The starting design was an 82-residue helical minibinder that lay with its first and third helices against a loop-rich face of 7-carboxy-7-deazaguanine synthase (QueE) from Hyperthermus butylicus. Every structure and binding outcome here was computed, not measured in an experiment.

Target sequence: MSRSARRKTSALNTVLRVVEVFASIQGEGPFTGTYSVFVRLAGCNLRCPFCDTRYAWSLEAGKPLGVEELVEEIARYEPSLVVITGGEPLLQRHPLNSLVEGLESLGLRVQLETNGILPAPARDEQLWRVYHVVSPKDVPVRVPGAKLHPSWVDYARATGRAWFKFLVANEQHVREVAEYVAKLGIPRSRVYIMPLTPEKLDMKELLELHSRIASLAVKWRLNFSPRLHLLVQLP

Starting binder sequence: SPEDVIREIDETLEKVWELVAKAEEAARRGNLEEAERYQREALELMRKAAELARRIGHEELEREIREHIEQIELLIEIIRKG

The two are predicted to dock like this:
Amino acid sequence: MSRSARRKTSALNTVLRVVEVFASIQGEGPFTGTYSVFVRLAGCNLRCPFCDTRYAWSLEAGKPLGVEELVEEIARYEPSLVVITGGEPLLQRHPLNSLVEGLESLGLRVQLETNGILPAPARDEQLWRVYHVVSPKDVPVRVPGAKLHPSWVDYARATGRAWFKFLVANEQHVREVAEYVAKLGIPRSRVYIMPLTPEKLDMKELLELHSRIASLAVKWRLNFSPRLHLLVQLP
Amino acid sequence: SPEDVIREIDETLEKVWELVAKAEEAARRGNLEEAERYQREALELMRKAAELARRIGHEELEREIREHIEQIELLIEIIRKG
Repeated sequence: MSRSARRKTSALNTVLRVVEVFASIQGEGPFTGTYSVFVRLAGCNLRCPFCDTRYAWSLEAGKPLGVEELVEEIARYEPSLVVITGGEPLLQRHPLNSLVEGLESLGLRVQLETNGILPAPARDEQLWRVYHVVSPKDVPVRVPGAKLHPSWVDYARATGRAWFKFLVANEQHVREVAEYVAKLGIPRSRVYIMPLTPEKLDMKELLELHSRIASLAVKWRLNFSPRLHLLVQLP
Repeated sequence: SPEDVIREIDETLEKVWELVAKAEEAARRGNLEEAERYQREALELMRKAAELARRIGHEELEREIREHIEQIELLIEIIRKG
């Protein structure tokens, strides 16, 4: 192997800061119920008051792991889906593209979870070919600095590989989401509403909230996303 | 007014993330020097946002922005180690 070929392999290209890797069920969005391996990347560009993974906010919360080692670890779980989440995974975009390349070379299906502030994949990125669940944080509850990058709508139209998921607590929130997606030209078939759980709820309260939001999804002709992992008490 | 300052912080943070996106694209093309320049510009804007938050006494927002500053500083260090 020539020295010039090795110079192109750097920590920027080949090292991810990873908080945790674990097997569970995808509990949200279009792949709900799928046996999955979750890769939680460190770092986030938001500080959402309703975040349930605050421990992933800092890049320093992540351990540096080599991409090749991480691919091998993930593969040993034999997942039906690899879910890349975080924090915000696109803060580590460059080595993330390397991870996706490795996973795709093994035929593993990949889904990314993102708040959509950083741009959608370009056609020449490995991320172009994976599935994306985009969770904008500028509607209905605006988080400072949260603005959906317009490229995500273009990407969804071009590829059919992106869906949009919104946390809602009531019908006013659902109305705001409906107006927002109509303005952006996002078709209803790509939109999920999901219960906003602002604090720990007991199981009865959690079920009641799911029932209310599911009923609103039917009323407004939107897809419903549970938080299935909370209902079945999985990570 | 505090509302006007919060709007200015919001707009500044939007510009920060545009610069971070440019830095990531430059790094993808192998242009690490350009990637660092964008990150340093983002850092300067983030410091402006932190000062704006301090000026209006919004302690929680200021703390959040300073955590982002630490994050960008780490990203620059990673680029330098190349």

On the binder's first helix, Asp10 and Glu14 formed salt bridges with the target's Arg142, Trp17 rested against the target's Asn45 and Ile117, and Arg28 paired with the target's Asp124. On the third helix, Glu64, Glu67 and His68 gathered around the target's Arg47, while Gln71, Leu74 and Leu75 covered the target's Leu59. Each step below altered the running best, which at first was this design.

The first step was E24V+E64G. The binder's Glu24 had leaned on the target's Arg93, and Glu64 on the target's Arg47. The predicted affinity conferred by the pair trailed that of the running best by a wide margin. The variant could not be placed reliably on the target, so there were no new contacts to read. Both substitutions removed a negative charge beside an arginine, and glycine also tends to loosen a helix, but their effects could not be separated.

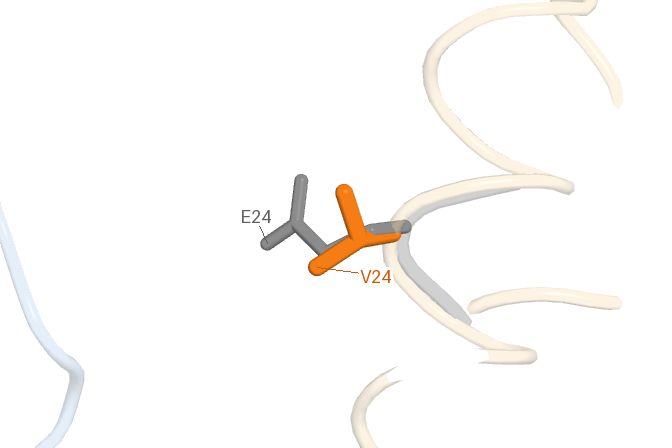
Close-up of E24V, in the colors used for all close-ups: old side chain gray, new side chain orange and any target residues blue. Dashes in these pictures mark polar contacts in a single prediction; the text goes by what most predictions agree on, which may be fewer bonds.

Next came E67F, at a third-helix glutamate that formed a salt bridge with the target's Arg47. With E67F, predicted binding weakened sharply, and no trustworthy arrangement of the complex emerged. An aromatic ring can stack against arginine, but here it was apparently no replacement for the opposite charge.

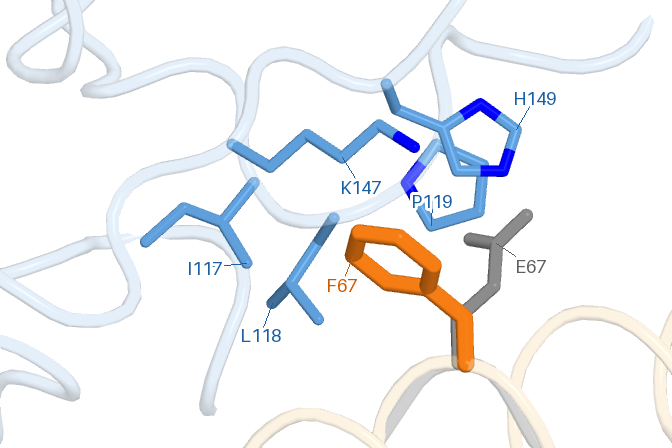
Close-up of E67F, with target residues Ile117, Leu118, Pro119, Lys147 and His149.

The third step was D10Q+L74H. The binder's Asp10 had paired with the target's Arg142 and hydrogen-bonded to the target backbone at Gly145, while Leu74 touched the target's Leu59. Placed in the running best, the pair seemed strongly unfavorable to modelled binding. The binder's position became uncertain. Neutral glutamine cannot keep a salt bridge, which is one plausible cause, though the histidine may also have contributed.

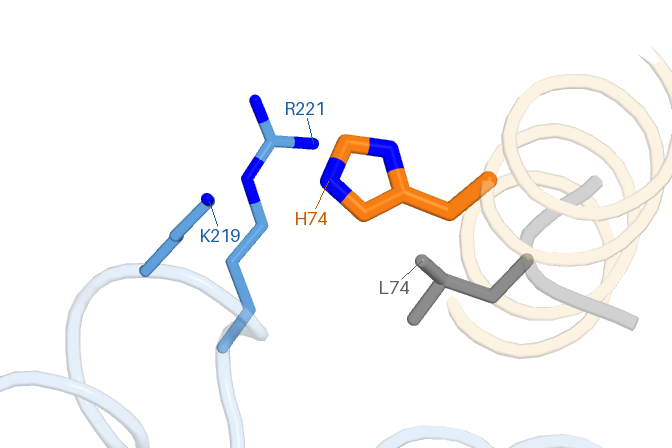
Close-up of L74H, with target residues Lys219 and Arg221.

R28K exchanged one positive side chain for another. The binder's Arg28 had formed its salt bridge with the target's Asp124 while lying against His94 and Glu125, also on the target. By the prediction, R28K probably left the binder holding the target far less tightly. No dependable binding mode remained. Charge alone was apparently not enough, perhaps because arginine's flat tip offers more hydrogen bonds and a broader packing surface than lysine's single amine.

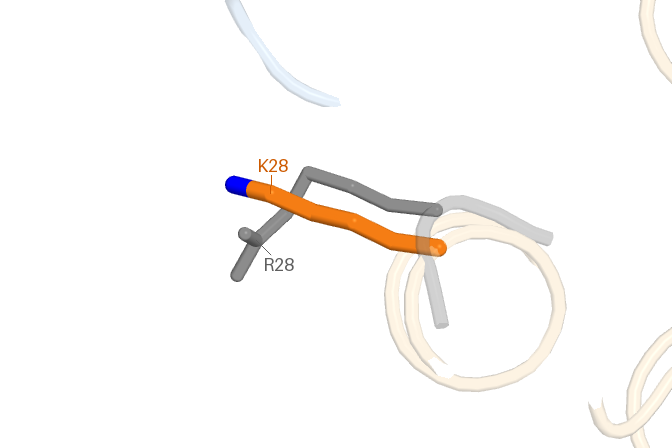
Close-up of R28K on the binder's first helix.

The fifth step applied E24L+Q71L to the starting design. The binder's Glu24 sat against the target's Arg93, and Gln71 touched the target's Leu59 while hydrogen-bonding to the target backbone at Cys44. The predicted affinity of this variant far exceeded that of the running best, and both substitutions were carried forward.

The new Leu71 nestled against the target's Leu59 and Leu91, and Leu24 grazed the target's Leu90, Leu91 and Leu118. Nearby, the binder's Leu75 and Ile78 gained contacts with the target's Leu91 and Leu59, respectively. Matching a leucine-rich surface with nonpolar side chains was likely worth more than the lost hydrogen bond, although neither substitution was tested alone. The earlier valine at position 24 was nonpolar too, but it was shorter and came together with E64G.

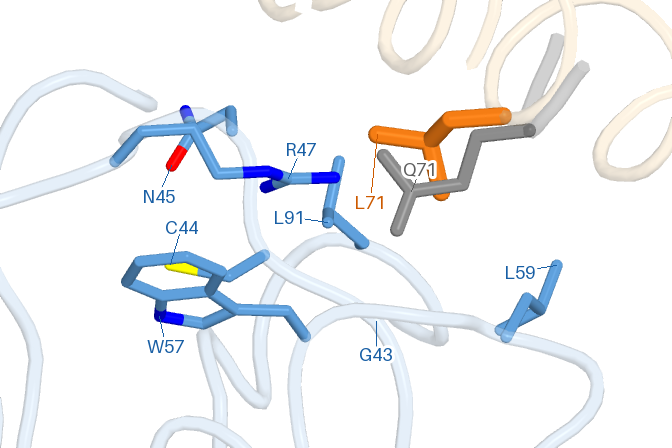
Close-up of Q71L, with target residues including Cys44, Trp57, Leu59 and Leu91.

L13W followed, at a first-helix leucine that rested on the target's Pro144 and Gly145. With L13W, computed binding weakened, so leucine stayed. The tryptophan touched the same residues, while contacts shifted elsewhere: the binder's Glu14 gained a salt bridge with the target's Lys147, but its Arg28 and Leu74 lost touch with the target's Glu125 and Leu59. The larger ring may have nudged the binder out of its seat without finding any new partner itself.

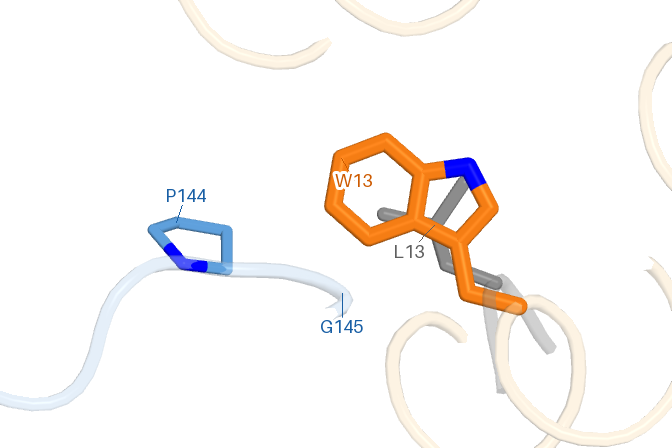
Close-up of L13W, with target residues Pro144 and Gly145.

The seventh step, G82S, changed the binder's C-terminal residue, which only brushed the target's Thr14. The substitution seemed inconsequential for predicted binding and was not kept. The serine found no lasting partner, and contacts elsewhere were both gained and lost. This end of the chain probably contributed little to the interface.

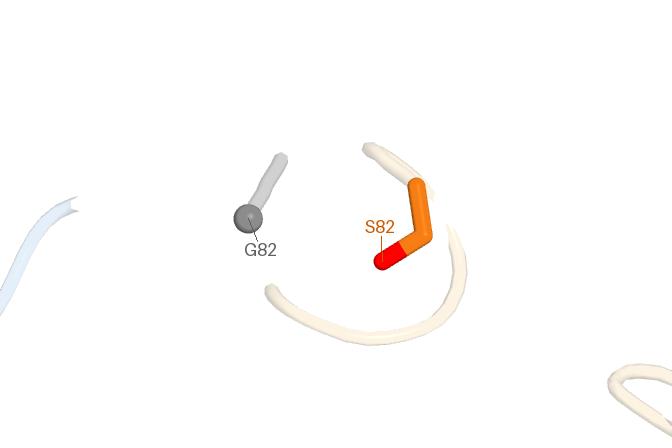
Close-up of G82S at the binder's C-terminus.

H68F altered a third-helix histidine that lay across the target's loop of Asn45, Leu46 and Arg47. In the model, H68F probably left the binder holding the target about as tightly as before, and the running best kept its histidine. Phenylalanine covered the same stretch of loop. This suggested that a flat ring mattered more here than histidine's nitrogen atoms did.

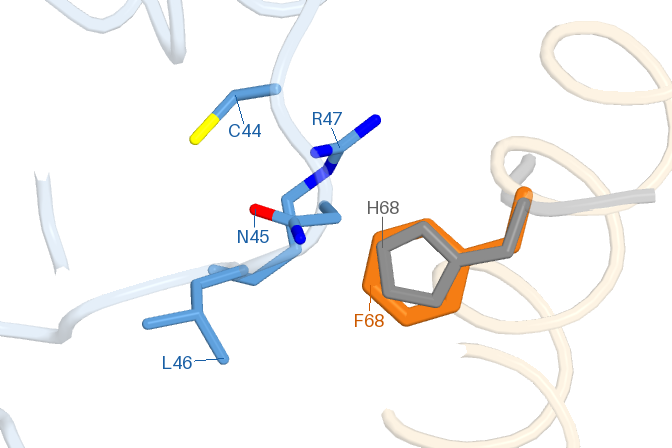
Close-up of H68F, with target residues Cys44, Asn45, Leu46 and Arg47.

The ninth step, H68Y, replaced the same histidine against the same loop. The predicted affinity conferred by H68Y slightly exceeded that of the running best, and it was carried forward. Tyrosine preserved the ring's packing and added a hydrogen bond to the backbone of the target's Arg47. Since phenylalanine differs only in lacking the hydroxyl and had made no real difference, that bond was the likely source of the small gain.

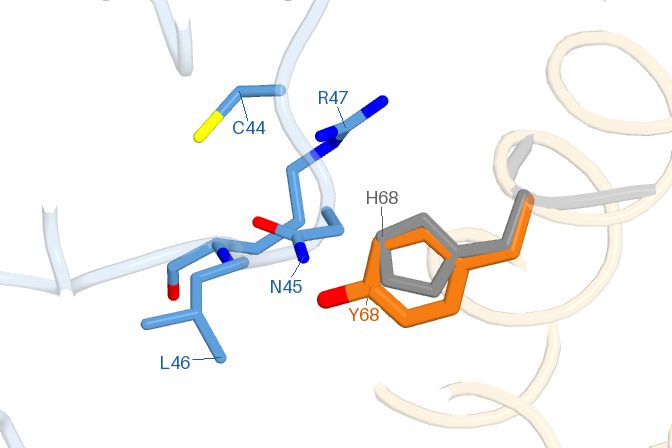
Close-up of H68Y, with target residues Cys44, Asn45, Leu46 and Arg47.

E64K reversed the charge of the binder's Glu64, which lay against the target's Arg47. With E64K, predicted binding weakened greatly. The binder adopted a different pose, in which the lysine made only glancing contact with the target's Asn45 and Pro144. Repulsion between lysine and arginine was a reasonable explanation, as was simply losing the glutamate, which the E24V+E64G variant had also lacked.

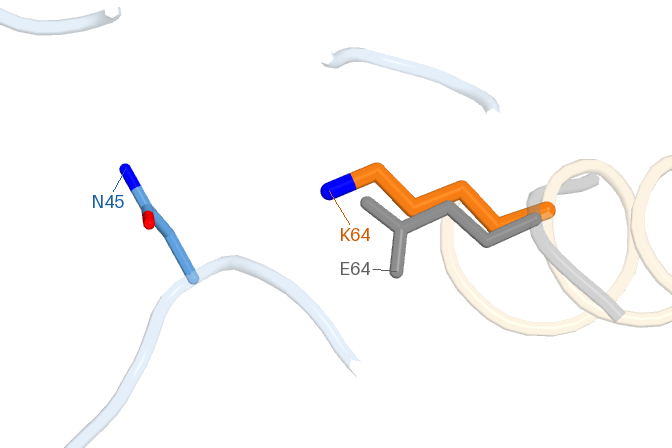
Close-up of E64K, with target residue Asn45.

The next step was Y68I, at the tyrosine that covered the target's Asn45, Leu46 and Arg47 and hydrogen-bonded to that loop's backbone. When placed in the running best, it appeared highly unfavorable to computed binding. Isoleucine only skimmed the target's Asn45 and Arg47. Although some contacts formed elsewhere, the binder's Asp10 and Glu14 both lost their salt bridges with the target's Arg142. Histidine, phenylalanine and tyrosine had all been accommodated, so the position seemed to need an aromatic face that a branched nonpolar side chain could not supply.

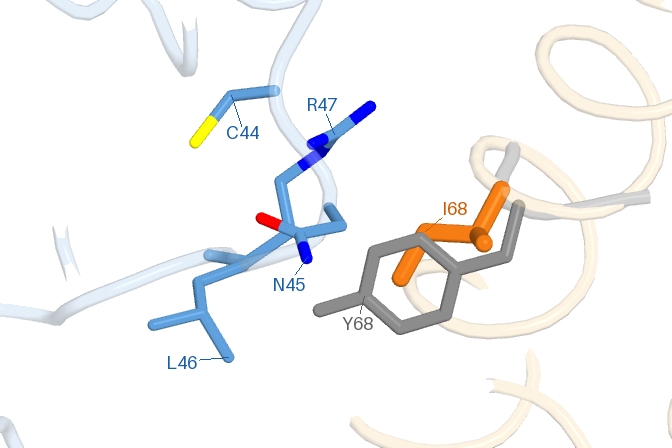
Close-up of Y68I, with target residues Cys44, Asn45, Leu46 and Arg47.

The twelfth step was A27E+L74R. The binder's Ala27 had no consistent contact with the target, while Leu74 by now lay against the target's Leu59 and Glu60. The pair probably left the binder gripping the target more tightly, according to the prediction, and both substitutions joined the running best.

The new Arg74 formed a salt bridge with the target's Glu60, and Glu27 just reached the target's Leu12 and His94. The binder's Leu24 also settled against the target's Leu91. Giving an acidic neighbor a positive partner was chemically sensible, but the substitutions arrived together, so the gain could not be assigned to either one.

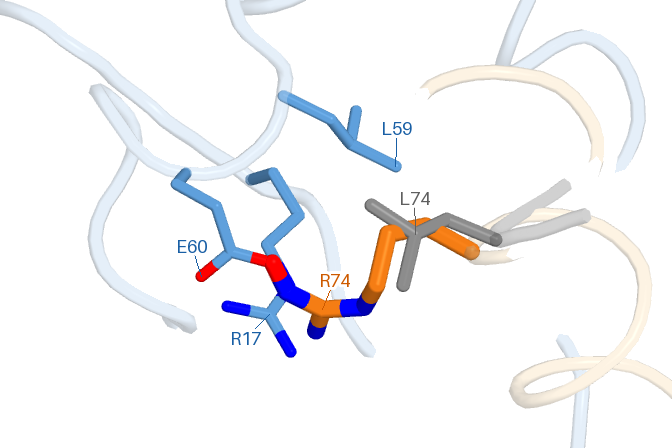
Close-up of L74R, with target residues Arg17, Leu59 and Glu60.

A21W+G82Y put large aromatic side chains in place of two small residues. The binder's Ala21 had sat against the target's Pro119, and Gly82 lightly touched the target's Leu12. The predicted affinity conferred by the pair fell slightly short of that of the running best, and neither was kept.

Trp21 reached the target's Arg93 as well as Pro119. Tyr82 lay against the target's Lys8, Ala11 and Leu12, with a backbone hydrogen bond to that lysine. New contacts also formed with the target's His94, but the binder's Leu24 came away from the target's Leu91 and Leu118, and its Arg28 from the target's Glu125. The added contacts may not quite have repaid the packing that was lost.

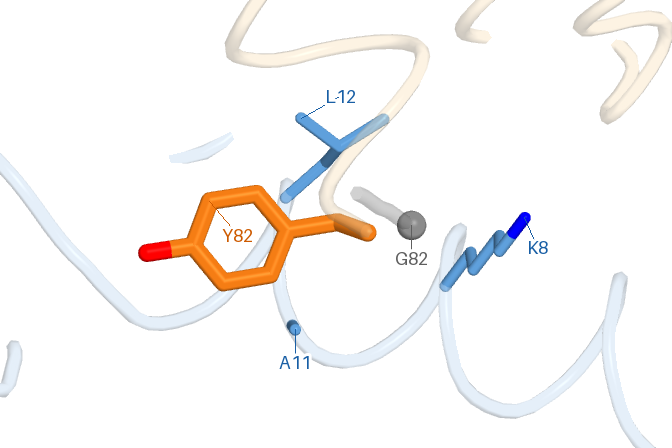
Close-up of G82Y, with target residues Lys8, Ala11 and Leu12.

W17S changed the first-helix tryptophan that rested against the target's Asn45 and Ile117 and hydrogen-bonded to the backbone of that asparagine. With W17S, modelled binding weakened severely, and the binder no longer had a well-defined place on the target. Serine was presumably too small to cover the same surface or reach the same backbone partner.

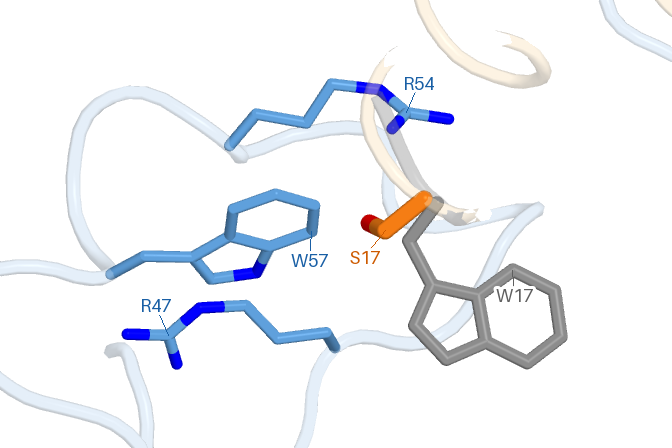
Close-up of W17S, with target residues Arg47, Arg54 and Trp57.

The best design in the series was therefore the one from the twelfth step, carrying E24L+A27E+H68Y+Q71L+L74R. Its interface was modelled with confidence, and its predicted binding was far better than that of the starting design.

Final binder sequence: SPEDVIREIDETLEKVWELVAKALEAERRGNLEEAERYQREALELMRKAAELARRIGHEELEREIREYIELIERLIEIIRKG

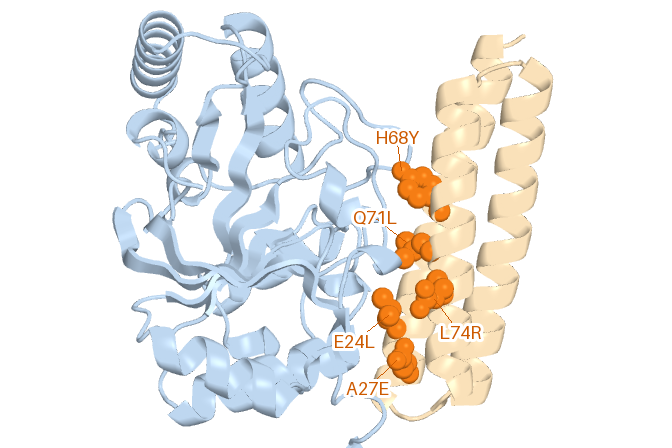
The whole final complex, with the target pale blue, the binder pale orange and the side chains that differ from the start shown as orange spheres.

Against this target, the predictions favored a binder with aromatic rings on the loop from Asn45 to Arg47: tryptophan at binder position 17 and, by a slight margin over histidine, tyrosine at 68, each combining packing with a hydrogen bond to the target backbone. They also favored leucines at binder positions 24 and 71, tested as a pair, facing the target's Leu59, Leu91 and Leu118. Around these sat complementary charges, with acidic side chains at 10 and 14 for the target's Arg142, glutamates at 64 and 67 for its Arg47, arginine at 28 for its Asp124, and arginine at 74, introduced alongside glutamate at 27, for its Glu60.

The predictions argued most strongly against giving up the binder's rings at 17 or 68, removing or reversing the negative charges beside the target's Arg47, and treating lysine as a stand-in for arginine at 28. Extra bulk was disfavored at binder position 13, and slightly so at 21 and 82 together, where reaching more of the target came with lost packing elsewhere.